Engineer: The target is nucleoside diphosphate kinase from Neoptera: MRPRAKMTDARERTFIMIKPDAVQRGLVGKVIQRFEQKGFKLVGLKFLWPGKELLEKHYADLSSKPFFPGMIEYMSSGPVVPMVWEGLNVVKTGRVMLGATDPKDSAPGTIRGDFCIQVGRNGVHGSDSVESANKEIKLWFKPEELADWKRDTEKWIYEF

The starting binder is: GPSPKVIAEIKRRVMRLLGEFVFDEGISAEELFSEFPGQIREIIRDVVREFLPELSDEEVKELTESIMTFARMEVLGVSPDDEDDDDQ

Here is the predicted structure of the unmutated complex.
Amino acid sequence: MRPRAKMTDARERTFIMIKPDAVQRGLVGKVIQRFEQKGFKLVGLKFLWPGKELLEKHYADLSSKPFFPGMIEYMSSGPVVPMVWEGLNVVKTGRVMLGATDPKDSAPGTIRGDFCIQVGRNGVHGSDSVESANKEIKLWFKPEELADWKRDTEKWIYEF
Amino acid sequence: GPSPKVIAEIKRRVMRLLGEFVFDEGISAEELFSEFPGQIREIIRDVVREFLPELSDEEVKELTESIMTFARMEVLGVSPDDEDDDDQ
């Protein structure tokens, strides 16, 4: 049965994080602008220098892989901007907006295609699924740090 | 030839980049080598050129394949000889 929860589908959330390279390059505002211009609603944002313990939980599914130490070292090398965005299909759309993981394969108009050159400096992270998004949001944000607010412009973005 | 310390640094950098790829794509380690072998080779070649810009194209190709084999073995826990015994 197709649900009548189109309004609840617009409450989907994703985790988007601006990585240390993009912070150093002054791209924080440009990334935020892309998501706002698309029509997504910002519901959480932090600026912090993450500790290794937090990052070890973030990357826990890879903890036994040889990838793990280098990922932790890089992501703890400077401040990051974790964010939570809300909207219809925001997980899939957010990843399309970021572009391919390797910027060489990223289309013009995507964040990585416009701002990044190398895979090791691809600027941003976005959740790959709703399940991952929920885990990442819960890890990086306490519930009281998420803003449950209403936009007066919803009817101009969605047709329910 | 290139020092073992430099080779170890190349391997560490490559492993980090492959991990970022796996994590960002939301794929398994097995999918990395089966679905993206060309992209892995490009990543490795770029790192080799960064650390060892003096190598010839042929030397870069040879080292890239050696590191590809190393990465596959480390990530999947299998030897090339165990999976493919026709390597001359």

Analyst: Every structure and outcome here is computed, and none has been confirmed by experiment.

Engineer: The binder's Glu25 hydrogen-bonds to the target's Thr101, and its Leu32 grazes the target's Phe67. Does Glu25Arg+Leu32Asn gain binding?

Analyst: No, it is predicted to lose a great deal, with no reliable pose. Reversing a charge or making a hydrophobic position polar could each be responsible.

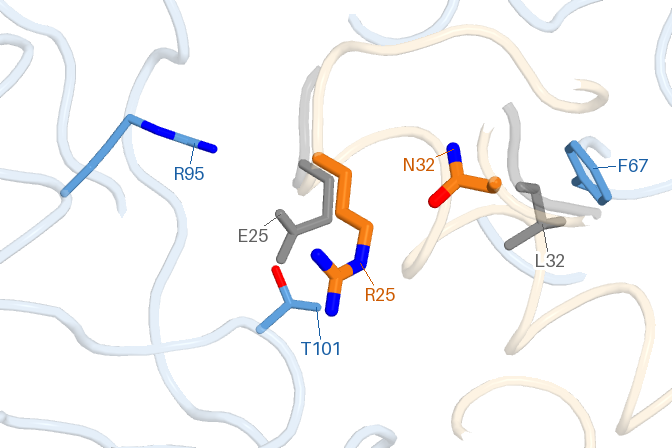
Glu25Arg+Leu32Asn overlaid on the earlier pose near Phe67, Arg95 and Thr101, with old side chains gray, new ones orange and target residues blue. Here and below, any dashes link polar atoms that lie close in one sampled model; the description keeps to bonds found in a majority of the models.

Engineer: The binder's Leu32 and Glu74 only brush the target's Phe67 and Pro66, respectively. Is Leu32Arg+Glu74Gln an upgrade or a downgrade?

Analyst: A large predicted downgrade, without a trustworthy placement. Leu32 may support the binder's own fold, but neither design isolates it.

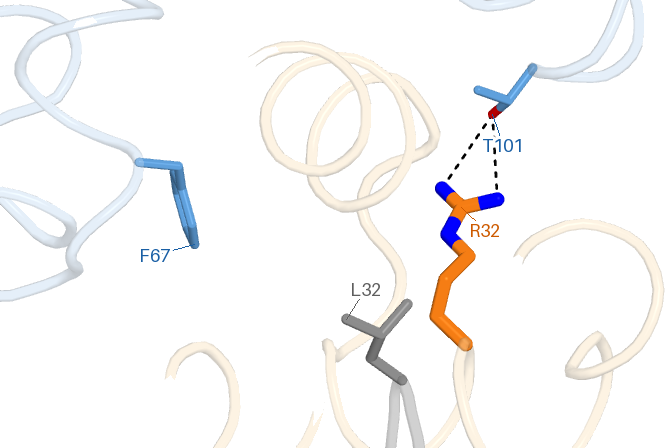
Leu32Arg with the target's Phe67 and Thr101.

Engineer: Does Glu25Leu+Gln39Glu make the binder less effective? Glu25 bonds to the target's Thr101, and Gln39 skims the target's Asp105.

Analyst: No, it is modelled as about equally effective, so the starting design remains the baseline. Leu25 only grazes Thr101, Glu39 has no steady partner, and the binder's Asp46 loses its salt bridge to the target's Lys104. Those polar contacts seem dispensable here.

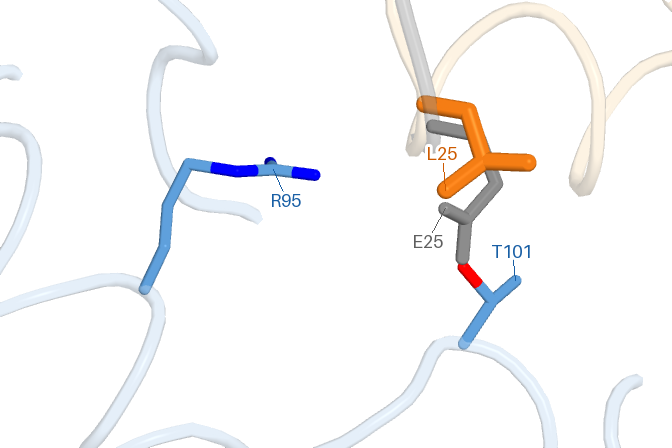
Glu25Leu with the target's Arg95 and Thr101.

Engineer: The binder's Arg16 rests on the target's Gly70 and Tyr74, while its Asp24 forms a salt bridge with the target's Arg112. Does Arg16Thr+Asp24Arg leave affinity intact?

Analyst: No, predicted affinity drops sharply, and no dependable pose emerges. A positive charge facing Arg112 would plausibly be repelled, though losing Arg16 may also matter.

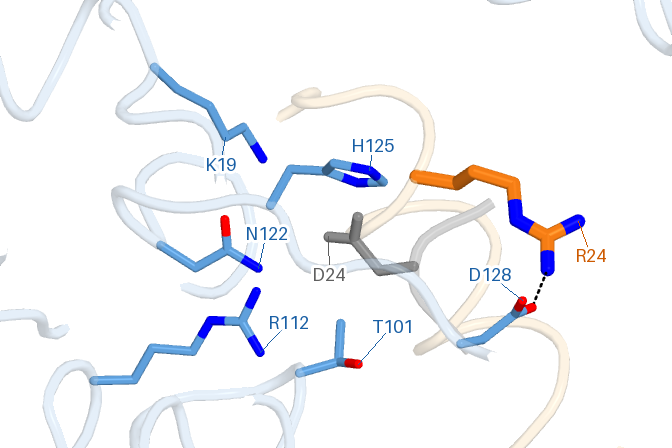
Asp24Arg with the target's Lys19, Arg112 and His125.

Engineer: The binder's Gln39 skims the target's Asp105, and its Val75 packs against the target's Phe67. Would skipping Gln39Asn+Val75Leu mean missing a better binder?

Analyst: Yes, it is predicted to bind better and becomes the baseline. Asn39 hydrogen-bonds to Asp105. Leu75 covers the target's Pro66 and Phe67 and makes a backbone hydrogen bond to its Lys65. Either mutation could supply the gain, which comes despite the binder's Glu20 losing a salt bridge to the target's Lys19.

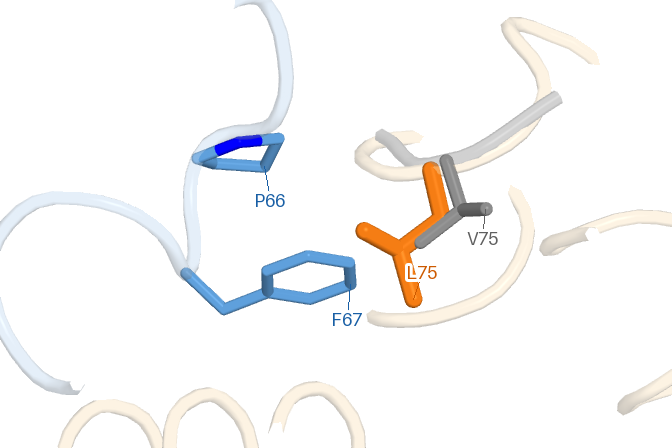
Val75Leu with the target's Pro66 and Phe67.

Engineer: Is Asp24Asn+Glu74His a gain-of-binding design? Asp24 engages the target's Arg95, Thr101 and Arg112, while Glu74 brushes its Pro66.

Analyst: No, computed binding falls steeply. Asn24 keeps the hydrogen bonds to Arg95 and Thr101 but loses the Arg112 salt bridge, and His74 still just brushes Pro66. That suggests position 24 needs its charge, although His74 could contribute.

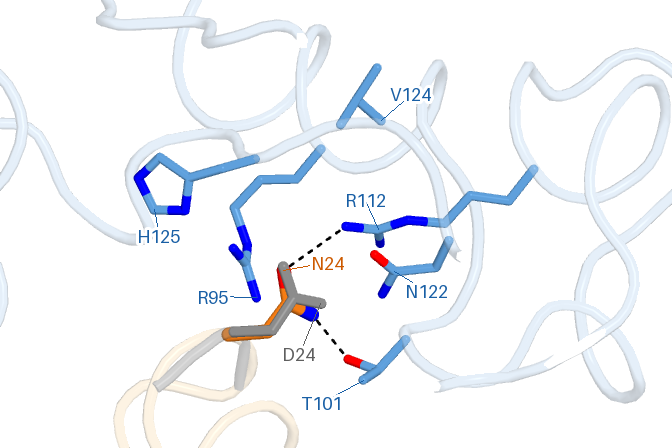
Asp24Asn with the target's Arg95, Thr101 and Arg112.

Engineer: The binder's Asn39 hydrogen-bonds to the target's Asp105. Is Asn39Lys a step up or down?

Analyst: A long step down in the prediction, with no credible pose. Lysine might be expected to suit an aspartate neighbour, so the contacts leave this unexplained.

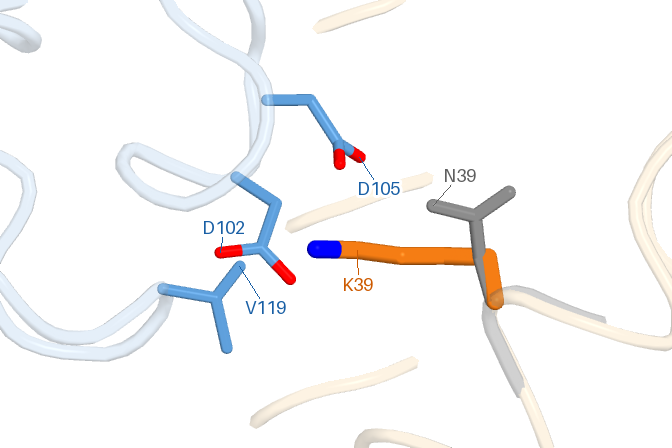
Asn39Lys overlaid on the earlier pose near the target's Asp102, Asp105 and Val119.

Engineer: The binder's Phe23 sits among the target's His58, Tyr59, Leu62, Met71 and His125. Does Phe23Leu make it less effective?

Analyst: Yes, far less effective as modelled. Leucine still reaches Tyr59, Leu62 and Met71 but loses both histidines. The pocket probably needs the breadth of an aromatic ring, beyond simple hydrophobicity.

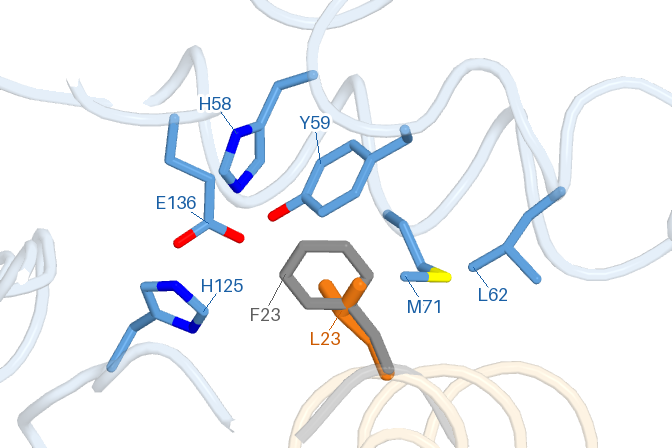
Phe23Leu with the target's His58, Tyr59, Leu62, Met71 and His125.

Engineer: Does affinity survive Glu74Tyr+Leu75Glu? Glu74 grazes the target's Pro66, and Leu75 covers its Pro66 and Phe67 and bonds to Lys65.

Analyst: No, expected affinity drops heavily. Tyr74 gains packing on Pro66, but Glu75 loses the hydrogen bond and only skims Lys65 and Phe67. A carboxylate likely suits that nonpolar patch poorly, though the mutations aren't separated.

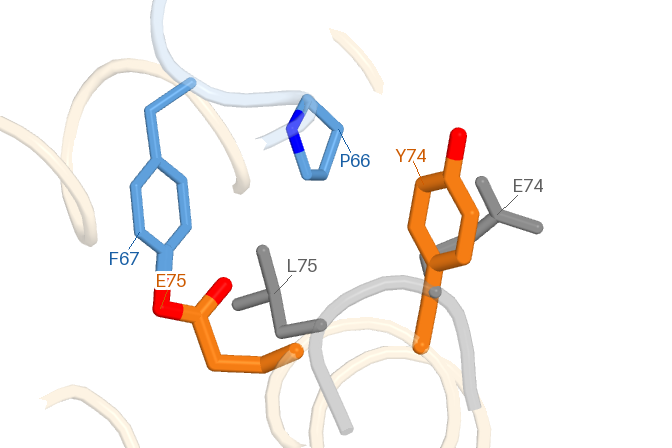
Glu74Tyr+Leu75Glu with the target's Pro66 and Phe67.

Engineer: The binder's Met15 lies against the target's Pro66 and Phe67, and its Glu74 grazes Pro66. If I drop Met15Gln+Glu74Lys, do I miss a better binder?

Analyst: No, predicted binding declines greatly. Gln15 keeps Phe67 but loses Pro66, and Lys74 remains peripheral. Reduced hydrophobic cover is a plausible cause, but every design replacing Glu74 has also fared badly, always alongside another mutation.

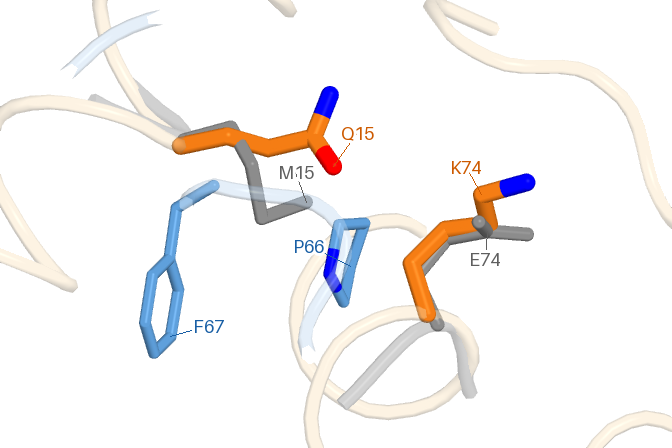
Met15Gln+Glu74Lys with the target's Pro66 and Phe67.

Engineer: The binder's Leu17 packs against the target's Val119. Does Leu17Lys gain binding?

Analyst: No, the predicted loss is large and the pose becomes uncertain. Putting a charge against valine probably costs hydration without offering a partner in return.

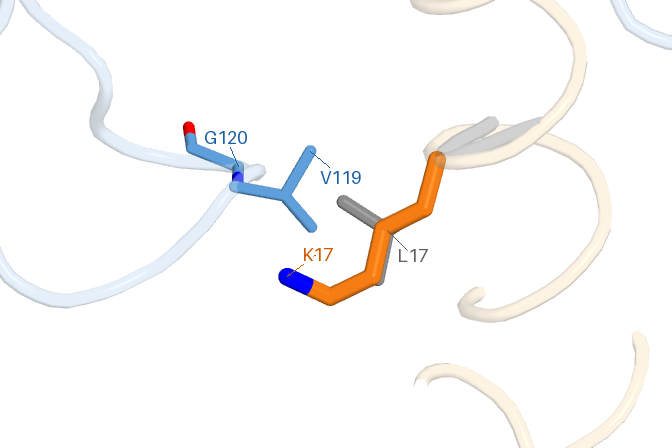
Leu17Lys overlaid on the earlier pose near the target's Val119 and Gly120.

Engineer: The binder's Ile43, on the second helix, also meets the target's Val119. Is Ile43Ala an upgrade or a downgrade?

Analyst: A major computed downgrade. Alanine makes no lasting target contact and is presumably too short. Val119 seems to need nonpolar cover from both helices.

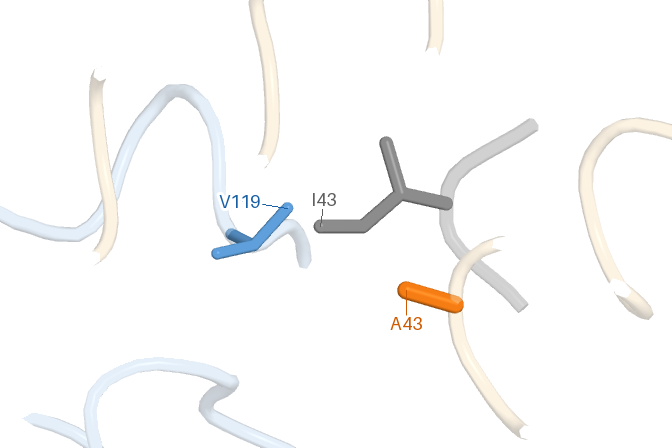
Ile43Ala with the target's Val119.

Engineer: The binder's Val22 brushes the target's Leu62, and its Glu25 bonds to the target's Thr101. Does Val22Leu+Glu25Asn weaken it?

Analyst: Yes, greatly by prediction, leaving no convincing pose. An earlier design tolerated leucine at 25, so crowding at 22 is a candidate, but asparagine may carry its own cost.

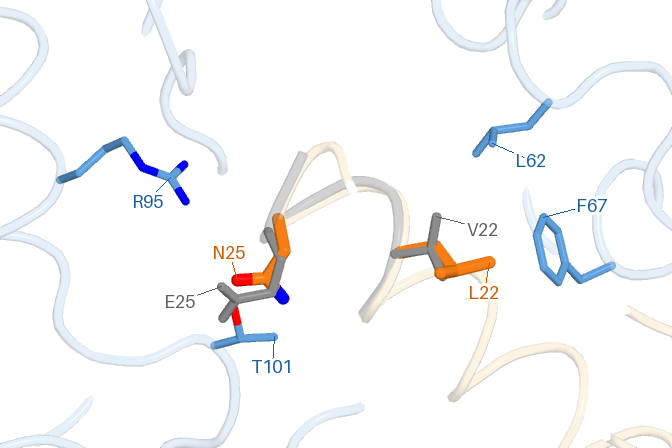
Val22Leu+Glu25Asn overlaid on the earlier pose near the target's Leu62, Phe67, Arg95 and Thr101.

Engineer: The binder's Glu20, in the first helix, lies against the target's Met71. Does Glu20Phe leave affinity unchanged?

Analyst: No, predicted affinity increases, and this becomes the baseline. Phe20 nestles among the target's Tyr59, Met71, Tyr74 and Met75, an aromatic and sulfur-rich pocket that likely suits a ring better than a carboxylate. The binder's Asp24 also gains a salt bridge to the target's Lys19 and hydrogen bonds to its Asn122 and His125.

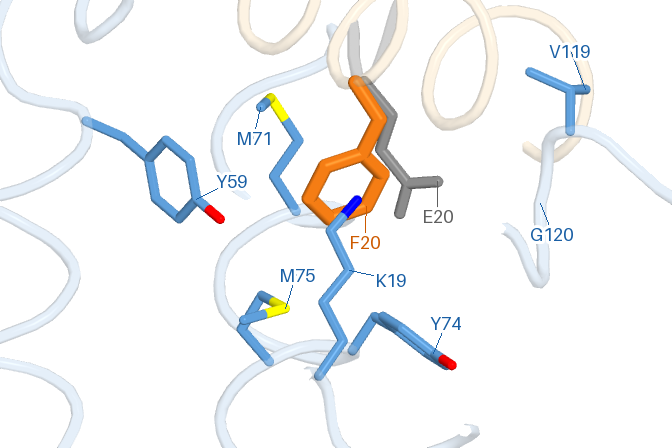
Glu20Phe with the target's Tyr59, Met71, Tyr74 and Met75.

Engineer: Asp24 now bridges the target's Lys19 and Arg112, and Leu75 covers its Pro66 and Phe67. Would leaving out Asp24Glu+Leu75Val cost me a better binder?

Analyst: Yes, it is expected to bind better and is the new baseline. Glu24 gives up the target's Lys19 and Asn122 but keeps the Arg112 salt bridge, packs against Arg112 and His125, and hydrogen-bonds to the Gly126 backbone. Val75 retains leucine's contacts, while the binder's Leu18 and Val22 return to Phe67 and Asn39 loses its bond. Glutamate's longer reach may help, but the credit can't be divided.

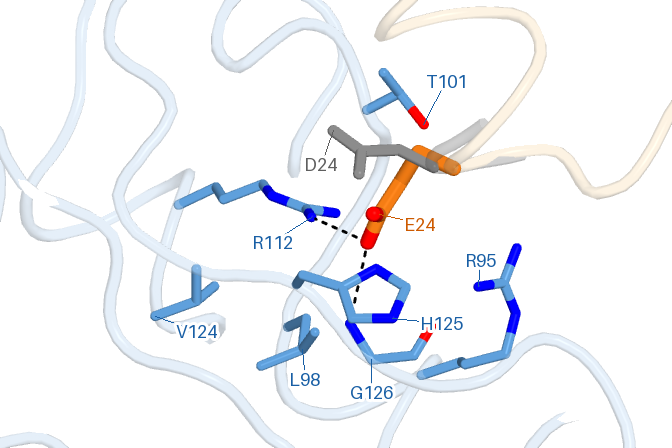
Asp24Glu with the target's Arg95, Arg112, His125 and Gly126.

Engineer: The binder's Val22 packs on the target's Phe67, and its Asn39 now only grazes the target's Asp105. Is Val22Ala+Asn39Val a gain?

Analyst: No, it is neutral in the prediction, and the baseline stays. Neither new residue holds a steady contact, while the binder's Glu24 adds a salt bridge to the target's Arg95. Both old contacts may be minor, or their loss may be offset.

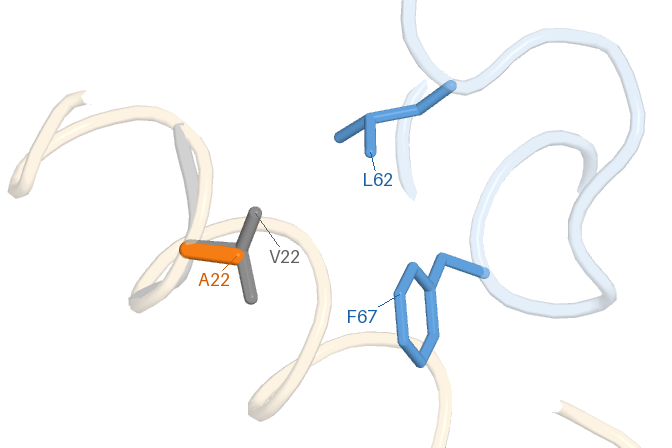
Val22Ala with the target's Leu62 and Phe67.

Engineer: The binder's Arg16 rests on the target's Gly70, near the similarly charged Arg121. Is Arg16His an upgrade or a downgrade?

Analyst: A steep modelled downgrade. Histidine keeps Gly70 and removes the like-charge pairing, so the contacts don't account for the loss.

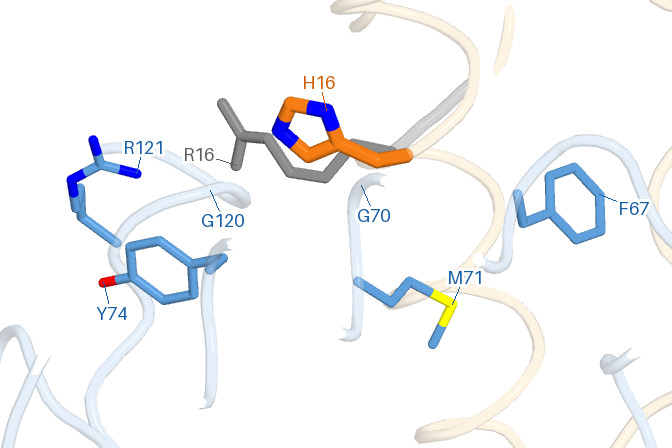
Arg16His with the target's Gly70, Tyr74 and Arg121.

Engineer: The binder's Gly19 lightly touches the target's Leu62, Phe67 and Met71. Does Gly19Ser reduce its effectiveness?

Analyst: Yes, predicted binding is far worse, with no settled pose. The helix probably approaches too closely here to accommodate even a small polar side chain.

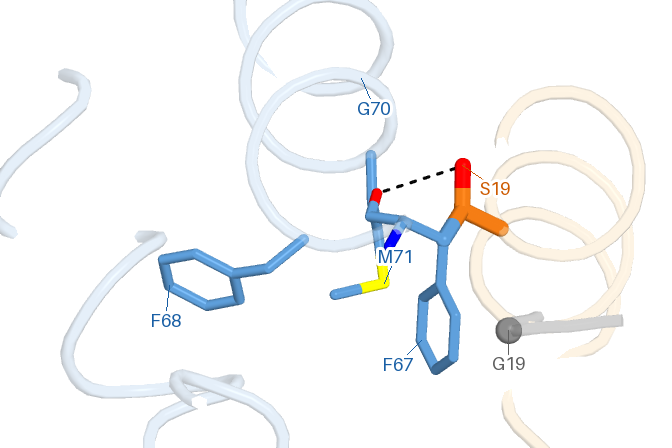
Gly19Ser with the target's Phe67, Gly70 and Met71.

Engineer: Which design is best overall?

Analyst: The one carrying Glu20Phe+Asp24Glu+Gln39Asn, with position 75 back to valine. It has a confidently modelled interface and is predicted to bind far better than the start: GPSPKVIAEIKRRVMRLLGFFVFEEGISAEELFSEFPGNIREIIRDVVREFLPELSDEEVKELTESIMTFARMEVLGVSPDDEDDDDQ

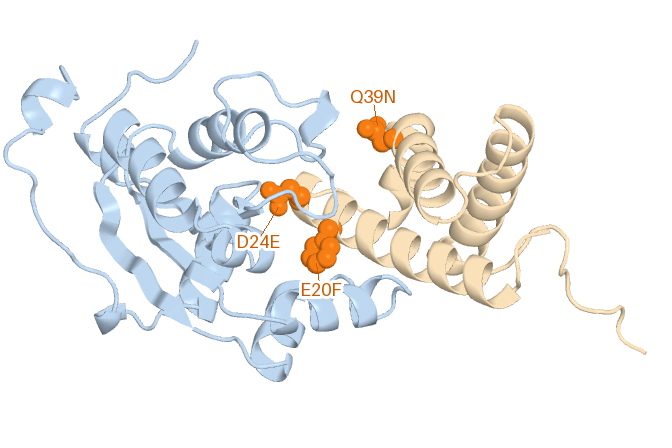
The final complex, with the target pale blue, the binder pale orange and side chains that differ from the start as orange spheres.

Engineer: So what does this target want from a binder?

Analyst: The predictions favor an interface carried mainly by the binder's first helix. That means phenylalanine at 20 for the target's Tyr59, Met71, Tyr74 and Met75, another at 23 reaching its His58 and His125, and an acid at 24 facing its Arg112. They favor keeping Gly19 and Arg16, with bulky nonpolar residues at 17 and 43 over the target's Val119. Paired mutations more tentatively support methionine at 15 and valine or leucine at 75, against the target's Pro66 and Phe67.

Binder positions 22, 25 and 39 tolerate some substitutions, though lysine at 39 fares badly. The predictions argue against charges on the nonpolar patches, shrinking Phe23 or Ile43, and removing the negative charge at 24. They also suggest caution with Leu32 and Glu74, despite their slight contact with the target.